Q: One phenylalanine of this target sits out on a loop, apart from the strands that form most of the site. How does a binder meet such a surface? The target is a DUF6268 family outer membrane beta-barrel protein from Flavobacterium, possibly one domain of it, and the starting design is a 76-residue minibinder.

Target sequence: MIVRFLICSLFSLSFLSGKAQENFAAYANIKTESANKINFNETDVAVSYKRNLGTKYTIKNTLEYSNLKVNYELNPLDFYQGQEKFNQIQNRFEFSHALSEKTKWQFSIIPTANFQQNLDLSDVDILGNITINQQLNSKLNLVIGAGRTSIFGTPKFTPIAAFDYKFSEKANLRIGFPD

Starting design: DSELYRFLRFLRSLFKYGGDIGDIIRRLAEIFRAANDDLDEEEEEILEEIIDAASSDSDDEEIYDLIQEAIARLRQ

The predicted pose of the binder on its target:
Amino acid sequence: MIVRFLICSLFSLSFLSGKAQENFAAYANIKTESANKINFNETDVAVSYKRNLGTKYTIKNTLEYSNLKVNYELNPLDFYQGQEKFNQIQNRFEFSHALSEKTKWQFSIIPTANFQQNLDLSDVDILGNITINQQLNSKLNLVIGAGRTSIFGTPKFTPIAAFDYKFSEKANLRIGFPD
Amino acid sequence: DSELYRFLRFLRSLFKYGGDIGDIIRRLAEIFRAANDDLDEEEEEILEEIIDAASSDSDDEEIYDLIQEAIARLRQ
Repeated sequence: MIVRFLICSLFSLSFLSGKAQENFAAYANIKTESANKINFNETDVAVSYKRNLGTKYTIKNTLEYSNLKVNYELNPLDFYQGQEKFNQIQNRFEFSHALSEKTKWQFSIIPTANFQQNLDLSDVDILGNITINQQLNSKLNLVIGAGRTSIFGTPKFTPIAAFDYKFSEKANLRIGFPD
Repeated sequence: DSELYRFLRFLRSLFKYGGDIGDIIRRLAEIFRAANDDLDEEEEEILEEIIDAASSDSDDEEIYDLIQEAIARLRQ
């Protein structure tokens, strides 16, 4: 069932691709860190599609896979714990609507699966958020909203607030919660 | 940049993978403590607090907040 969900999500991306390759993006990132005999290797891969619907609406769909491996550098007797692996698949559907030149709201639904061995229906959770982006003046931007997020582990309802200030063409400041 | 500081930043990043994270945090913190004989008093206190919280029925947000606080303390 989860495989069919992912296939249906990719098919939805294809349905929306009226203007092919300019609207597609892909990225990959590999991160390695170590801390005192514990090694972490994380891989992220994503593909996205974005389309403007008229002048006021935007849709975006992003499919992302993340893999984290944790390796322990301990003696063989303790090593039976070996290696931890974490997998995440996310399919993010985003919709935004420009209410005016200075006000935009955005809605997202983010089916998310976290698993270690086999993907199973019980591993899927639905995350998402609603935000309003308000440009207060030419340099100042405010975002407020709420969402169901897993930034603190178990998914929880979380307020969202962010504040962007542009000091110059090349310098800006962003302060936000949860980010 | 102490080894503990880098380790705690990694533990914080695990929370995005969701699930019952407490048991994993406890195991990793115990492994880190066992692998490092030269922790000072502050570092040992930090690890003990995290292990105790992760060993009890603390929810994930409480454990996350402890890790965040510890990162801030070590950054000074």

A: All structures and binding effects here are inferred by computation, not observed. The phenylalanine is target F152, and binder helices 1 and 4 both rest against it. Helix 1, the following loop and helix 2 cover the strands, which mix hydrophobic residues (I38, F40, L68, F86) with acidic ones (E42, D44, E84). Each variant is compared with the template, the best design so far.

Q: What does E to L at position 61, in helix 4, do?

A: Predicted binding is unchanged. Binder E61 lies against target F152 and forms a salt bridge with target K156. Leucine keeps only the ring contact, so the bridge appears dispensable. The edit is not kept.

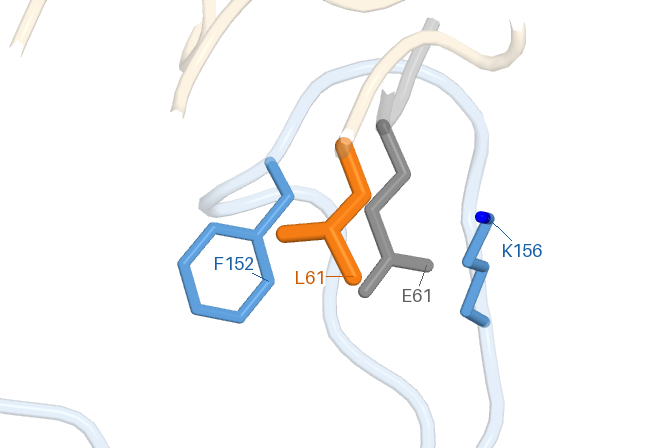
E to L at position 61 beside target F152 and K156, with the old side chain gray, the new one orange and target residues blue. Each close-up shows one of several predicted models, with close polar atoms joined by dashes; only those that persist from model to model count as bonds in the text.

Q: What about R to K at position 6 with K to F at position 16, both in helix 1?

A: The variant ranks worse and is dropped. Binder R6 only grazes target S34 and A35, whereas binder K16 forms salt bridges with target E42 and D44 and a backbone hydrogen bond to Q88. The variant cannot be placed reliably on the target. Losing the charge at 16 is a plausible cause, though the edits are not separated.

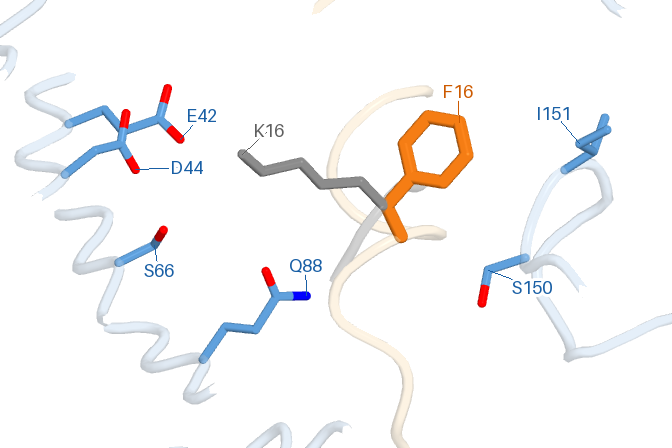
K to F at position 16, near target E42, D44, S66 and Q88.

Q: And R to V at position 6 with R to K at position 27?

A: It ranks about the same, so the template stays. Valine rests against target E33, while lysine in helix 2 preserves the arginine's salt bridge to target E84. Position 6 evidently does not need a positive charge.

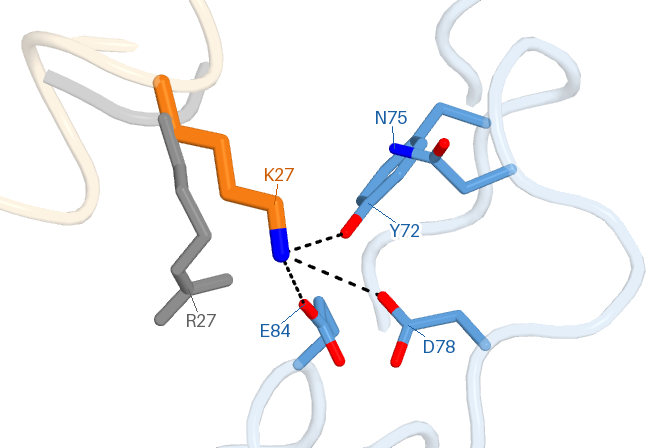
R to K at position 27, near target Y72, D78 and E84.

Q: How does F to Y at position 32, in helix 2, fare?

A: It is expected neither to help nor to hurt. The phenylalanine touches target A35 and N36. Tyrosine touches N36 and I38 and adds a backbone hydrogen bond to N36, while binder I31 reaches target Y80. These additions bring no advantage and are not retained.

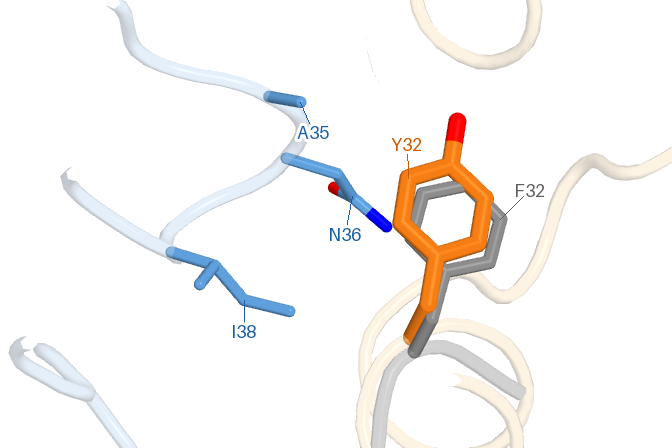
F to Y at position 32, near target A35, N36 and I38.

Q: What follows from K to Y at position 16 with E to Q at position 61?

A: Predicted binding is greatly reduced, and the pair is discarded. There is no trustworthy model of the complex to read new contacts from. Both edits remove charges that form salt bridges, but position 61 has already tolerated that loss, so suspicion falls on taking binder K16 away from target E42 and D44.

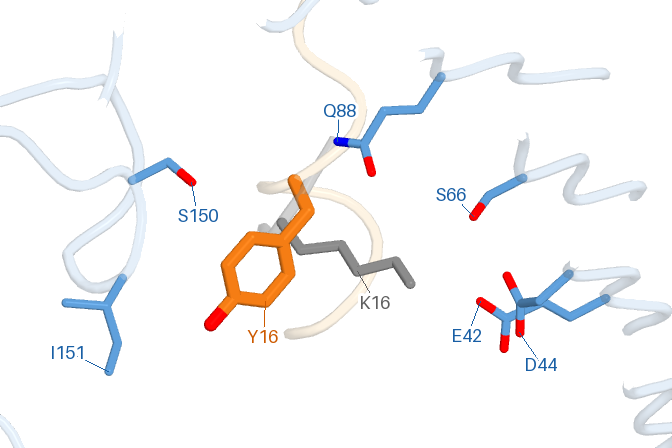
K to Y at position 16, near target E42, D44, S66 and Q88.

Q: Suppose F to Y at position 32 comes with N to L at position 36, in the loop after helix 2?

A: The ranking holds level and the template stands. Tyrosine covers target A35 and N36, as phenylalanine does, and also I38. The leucine leans on target N36 much like the binder asparagine it replaces, suggesting that this contact is indifferent to polarity.

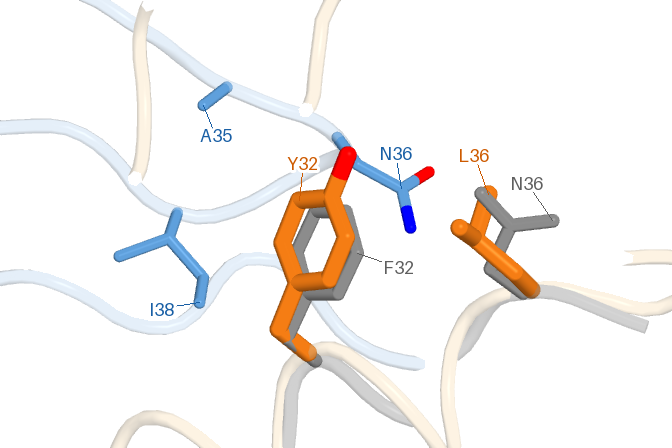
F to Y at position 32 and N to L at position 36, near target A35, N36 and I38.

Q: What does I to M at position 31, in helix 2, do?

A: It leaves predicted binding unchanged and is not adopted. Isoleucine touches target I38, Y72 and L74, and methionine keeps Y72 and L74. A flexible hydrophobic chain seems to serve about as well as a branched one.

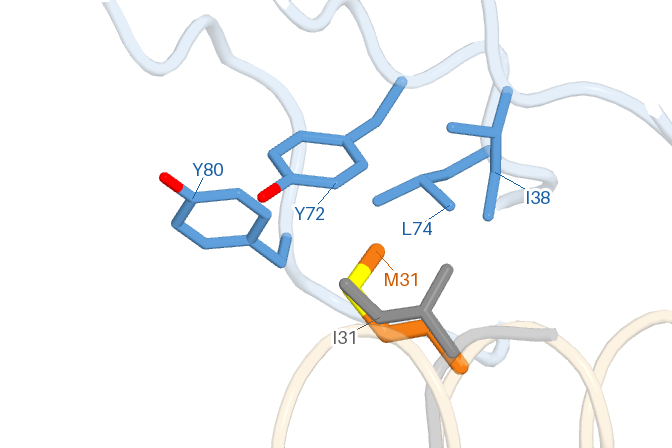
I to M at position 31, near target I38, Y72 and L74.

Q: How about R to I at position 27 with E to Q at position 61?

A: This is expected to be an equally strong binder, and the template remains. Isoleucine trades the salt bridge with target E84 for contact with target Y80. Glutamine stays against target F152 and hydrogen-bonds to K156 in place of the salt bridge. Neither charge pair looks essential.

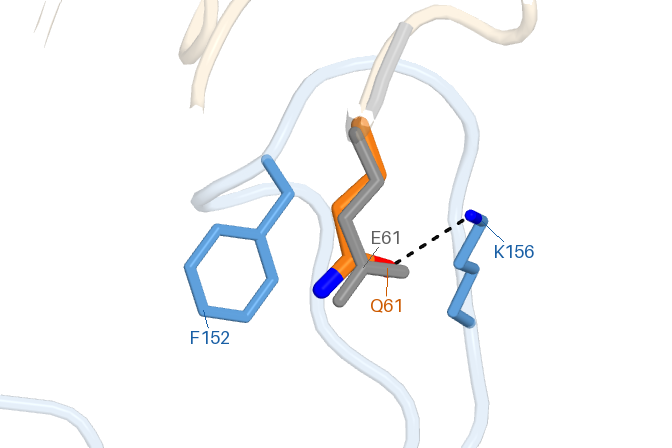
E to Q at position 61, near target F152 and K156.

Q: And N to L at position 36 alone?

A: It ranks level with the template and is set aside. Leucine only brushes target N36, which the asparagine rests against. Elsewhere, binder F10 gains target E33 and loses L68 and V70, with no evident net effect.

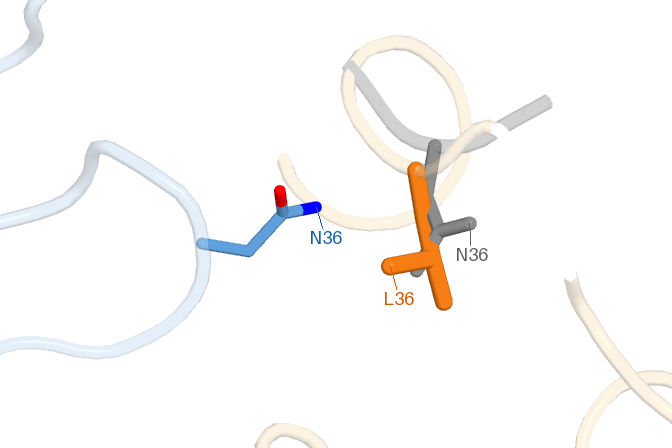
N to L at position 36 of the binder, near target N36.

Q: What happens with K to T at position 16?

A: The edit is expected to hurt and is not kept. Short, neutral threonine cannot replace the lysine's salt bridges to target E42 and D44, and the binder's placement becomes uncertain. This single edit, together with the aromatic replacements, suggests that the acidic pair wants a long, positive side chain.

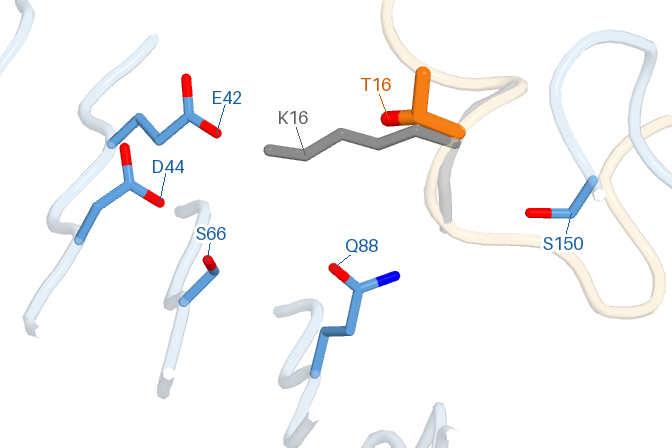
K to T at position 16, near target E42, D44, S66 and Q88.

Q: What about I to H at position 24, in helix 2?

A: Predicted binding is improved, and this variant becomes the template. Histidine lies against target F86, as isoleucine does. In addition, binder K16 gains a hydrogen bond to target S66, and binder R27 both touches and hydrogen-bonds to target Y80. A polar ring may suit the surroundings of F86 and let the binder settle differently.

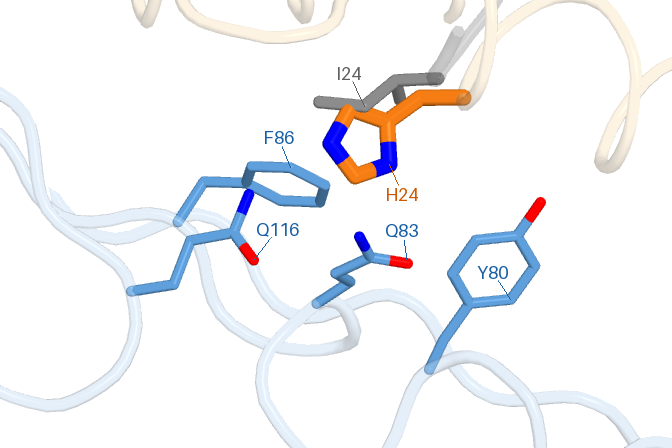
I to H at position 24, near target Y80, F86 and Q116.

Q: How does Y to L at position 17, in the loop after helix 1, fare?

A: It is expected to be a much weaker binder, so the tyrosine stays. Binder Y17 hydrogen-bonds to target E42 and spreads over S66, L68, F86, N87 and Q88. Of these, leucine keeps only F86 and Q88, and binder K16 loses its bond to S66. New backbone hydrogen bonds, including one from the leucine to target N114, do not compensate. Leucine is probably too small for this broad patch.

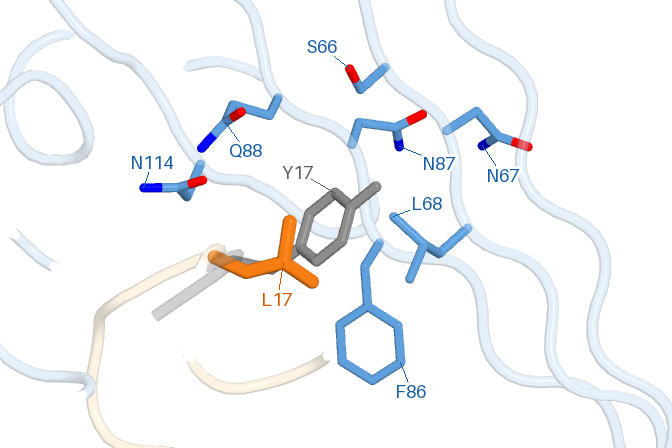
Y to L at position 17, near target S66, L68, F86, N87 and Q88.

Q: What does F to M at position 10, in helix 1, do?

A: It ranks better and is carried forward alongside H24. In the template, the phenylalanine touches only target F40, while methionine runs along E33, S34, A35, I38 and F40. Binder S13 and L14 also reach F40, and H24 hydrogen-bonds to target E84, although binder F7 loses F40 and R27 loses its bond to Y80. A flexible chain probably follows this surface more closely than a rigid ring.

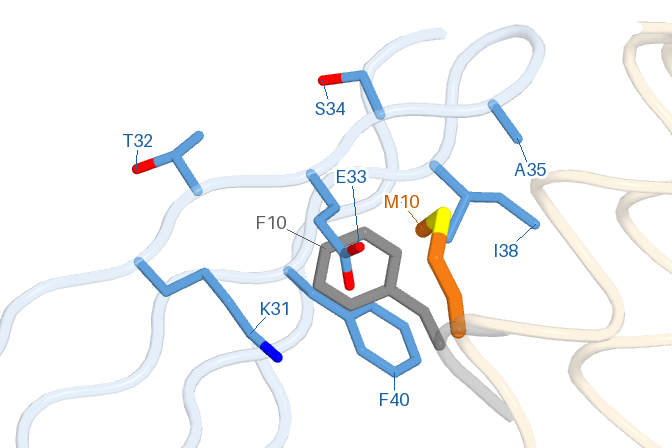
F to M at position 10, near target E33, S34, A35, I38 and F40.

Q: And Y to F at position 17?

A: Predicted binding is unchanged, so the template keeps tyrosine. Phenylalanine gives up the hydrogen bond to target E42 but covers the same patch, plus N67. Set beside the leucine result, this suggests that the ring matters more than the hydroxyl.

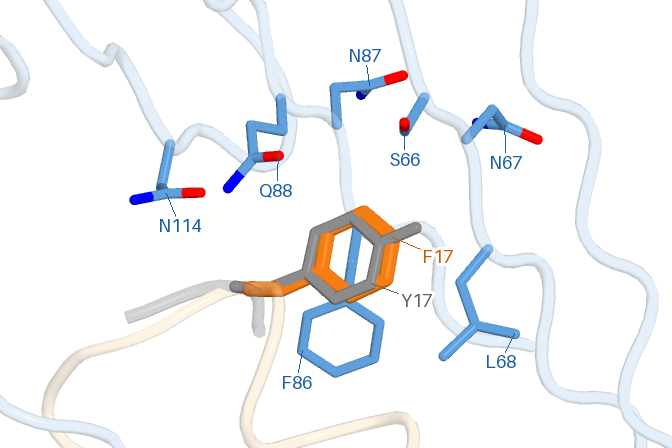
Y to F at position 17, near target S66, N67, L68, F86 and Q88.

Q: What comes of I to F at position 31?

A: The variant ranks about the same and is not taken up. The ring keeps the isoleucine's contacts with target I38 and Y72 and adds K37, while binder L28 loses target V70. There seems to be room for more bulk, but no reward for it.

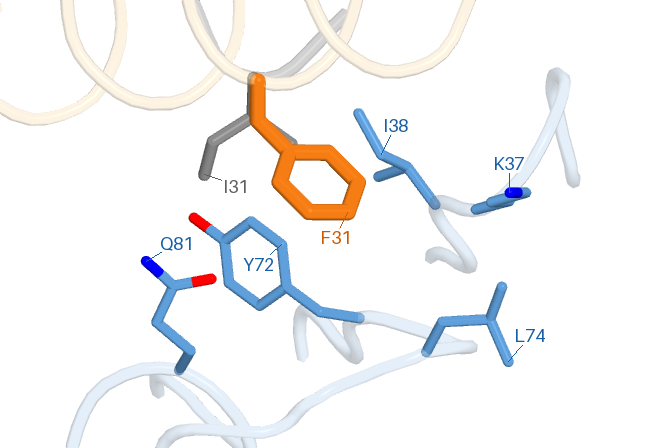
I to F at position 31, near target K37, I38 and Y72.

Q: What about F to L at position 32 with E to D at position 61?

A: Together they are expected to make no difference, and neither is kept. Leucine holds target A35 but not N36. The shorter aspartate leaves target F152, keeps the K156 salt bridge and hydrogen-bonds to the T154 backbone, a bond that binder D60 loses. The contacts seem merely to be redistributed.

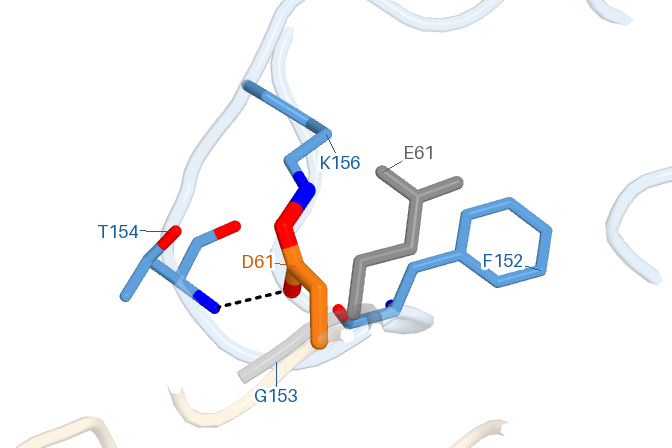
E to D at position 61, near target F152, T154 and K156.

Q: How do I to K at position 21, in helix 2, and D to N at position 60, in helix 4, fare together?

A: They are expected to help, and both enter the template. The isoleucine has no consistent target contact, and lysine just grazes target F86. The aspartate touches target G153 and hydrogen-bonds to T154, whereas asparagine lies against F152 and bonds to its backbone. Binder F15 and G19 gain backbone hydrogen bonds to target G153, and binder G18 to N114, though H24 loses a bond to Q116. Closer backbone pairing may explain the gain, but neither edit can be credited alone.

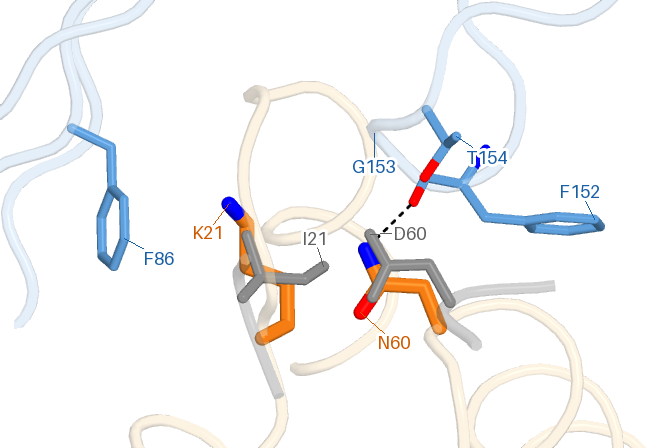
D to N at position 60 and I to K at position 21, near target F86, F152, G153 and T154.

Q: What does K to D at position 21 do?

A: Predicted binding is reduced, so the lysine stays. Aspartate makes no lasting target contact. The backbone bonds from binder F15 to target G153 and binder G18 to target N114 disappear, as does the contact between binder S13 and target F40. The lysine's faint touch on F86 hardly explains this, so the effect may be indirect, through charge or the shape of the preceding loop.

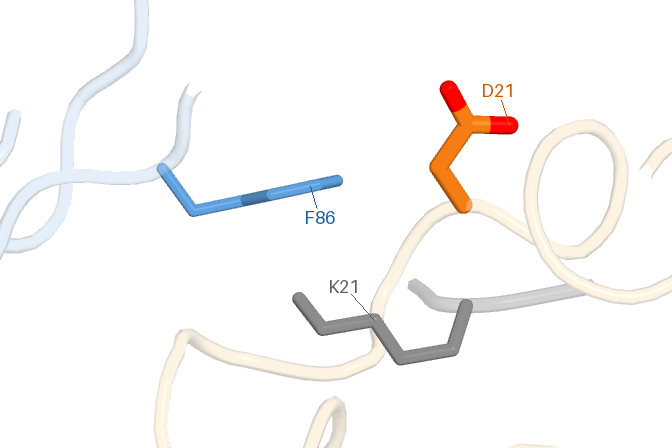
K to D at position 21, near target F86.

Q: Which design is best overall?

A: The one combining F to M at position 10, I to K at position 21, I to H at position 24 and D to N at position 60. It ranks far better than the start, and its interface is predicted with confidence.

Final design: DSELYRFLRMLRSLFKYGGDKGDHIRRLAEIFRAANDDLDEEEEEILEEIIDAASSDSDNEEIYDLIQEAIARLRQ

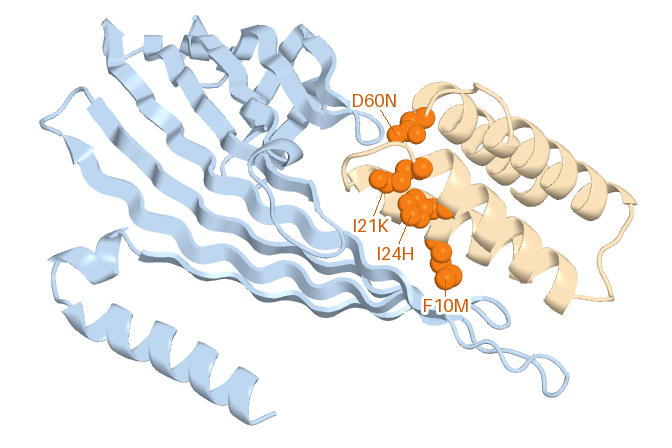
The whole final complex, with the target pale blue, the binder pale orange and side chains that differ from the start as orange spheres.

Q: What does this target want from a binder?

A: The predictions favor lysine at binder position 16, facing target E42 and D44, and an aromatic ring at 17, across target L68, F86 and Q88. They prefer flexible methionine at 10, along target I38 and F40, and histidine at 24, beside target F86 and E84. Lysine at 21 and asparagine at 60 are favored as a pair, accompanied by backbone bonds to the target's F152 loop.

Binder positions 6, 27, 31, 32, 36 and 61 tolerate the replacements tried, with no predicted gain. The models argue against a neutral residue at 16, leucine in place of the ring at 17, and aspartate at 21.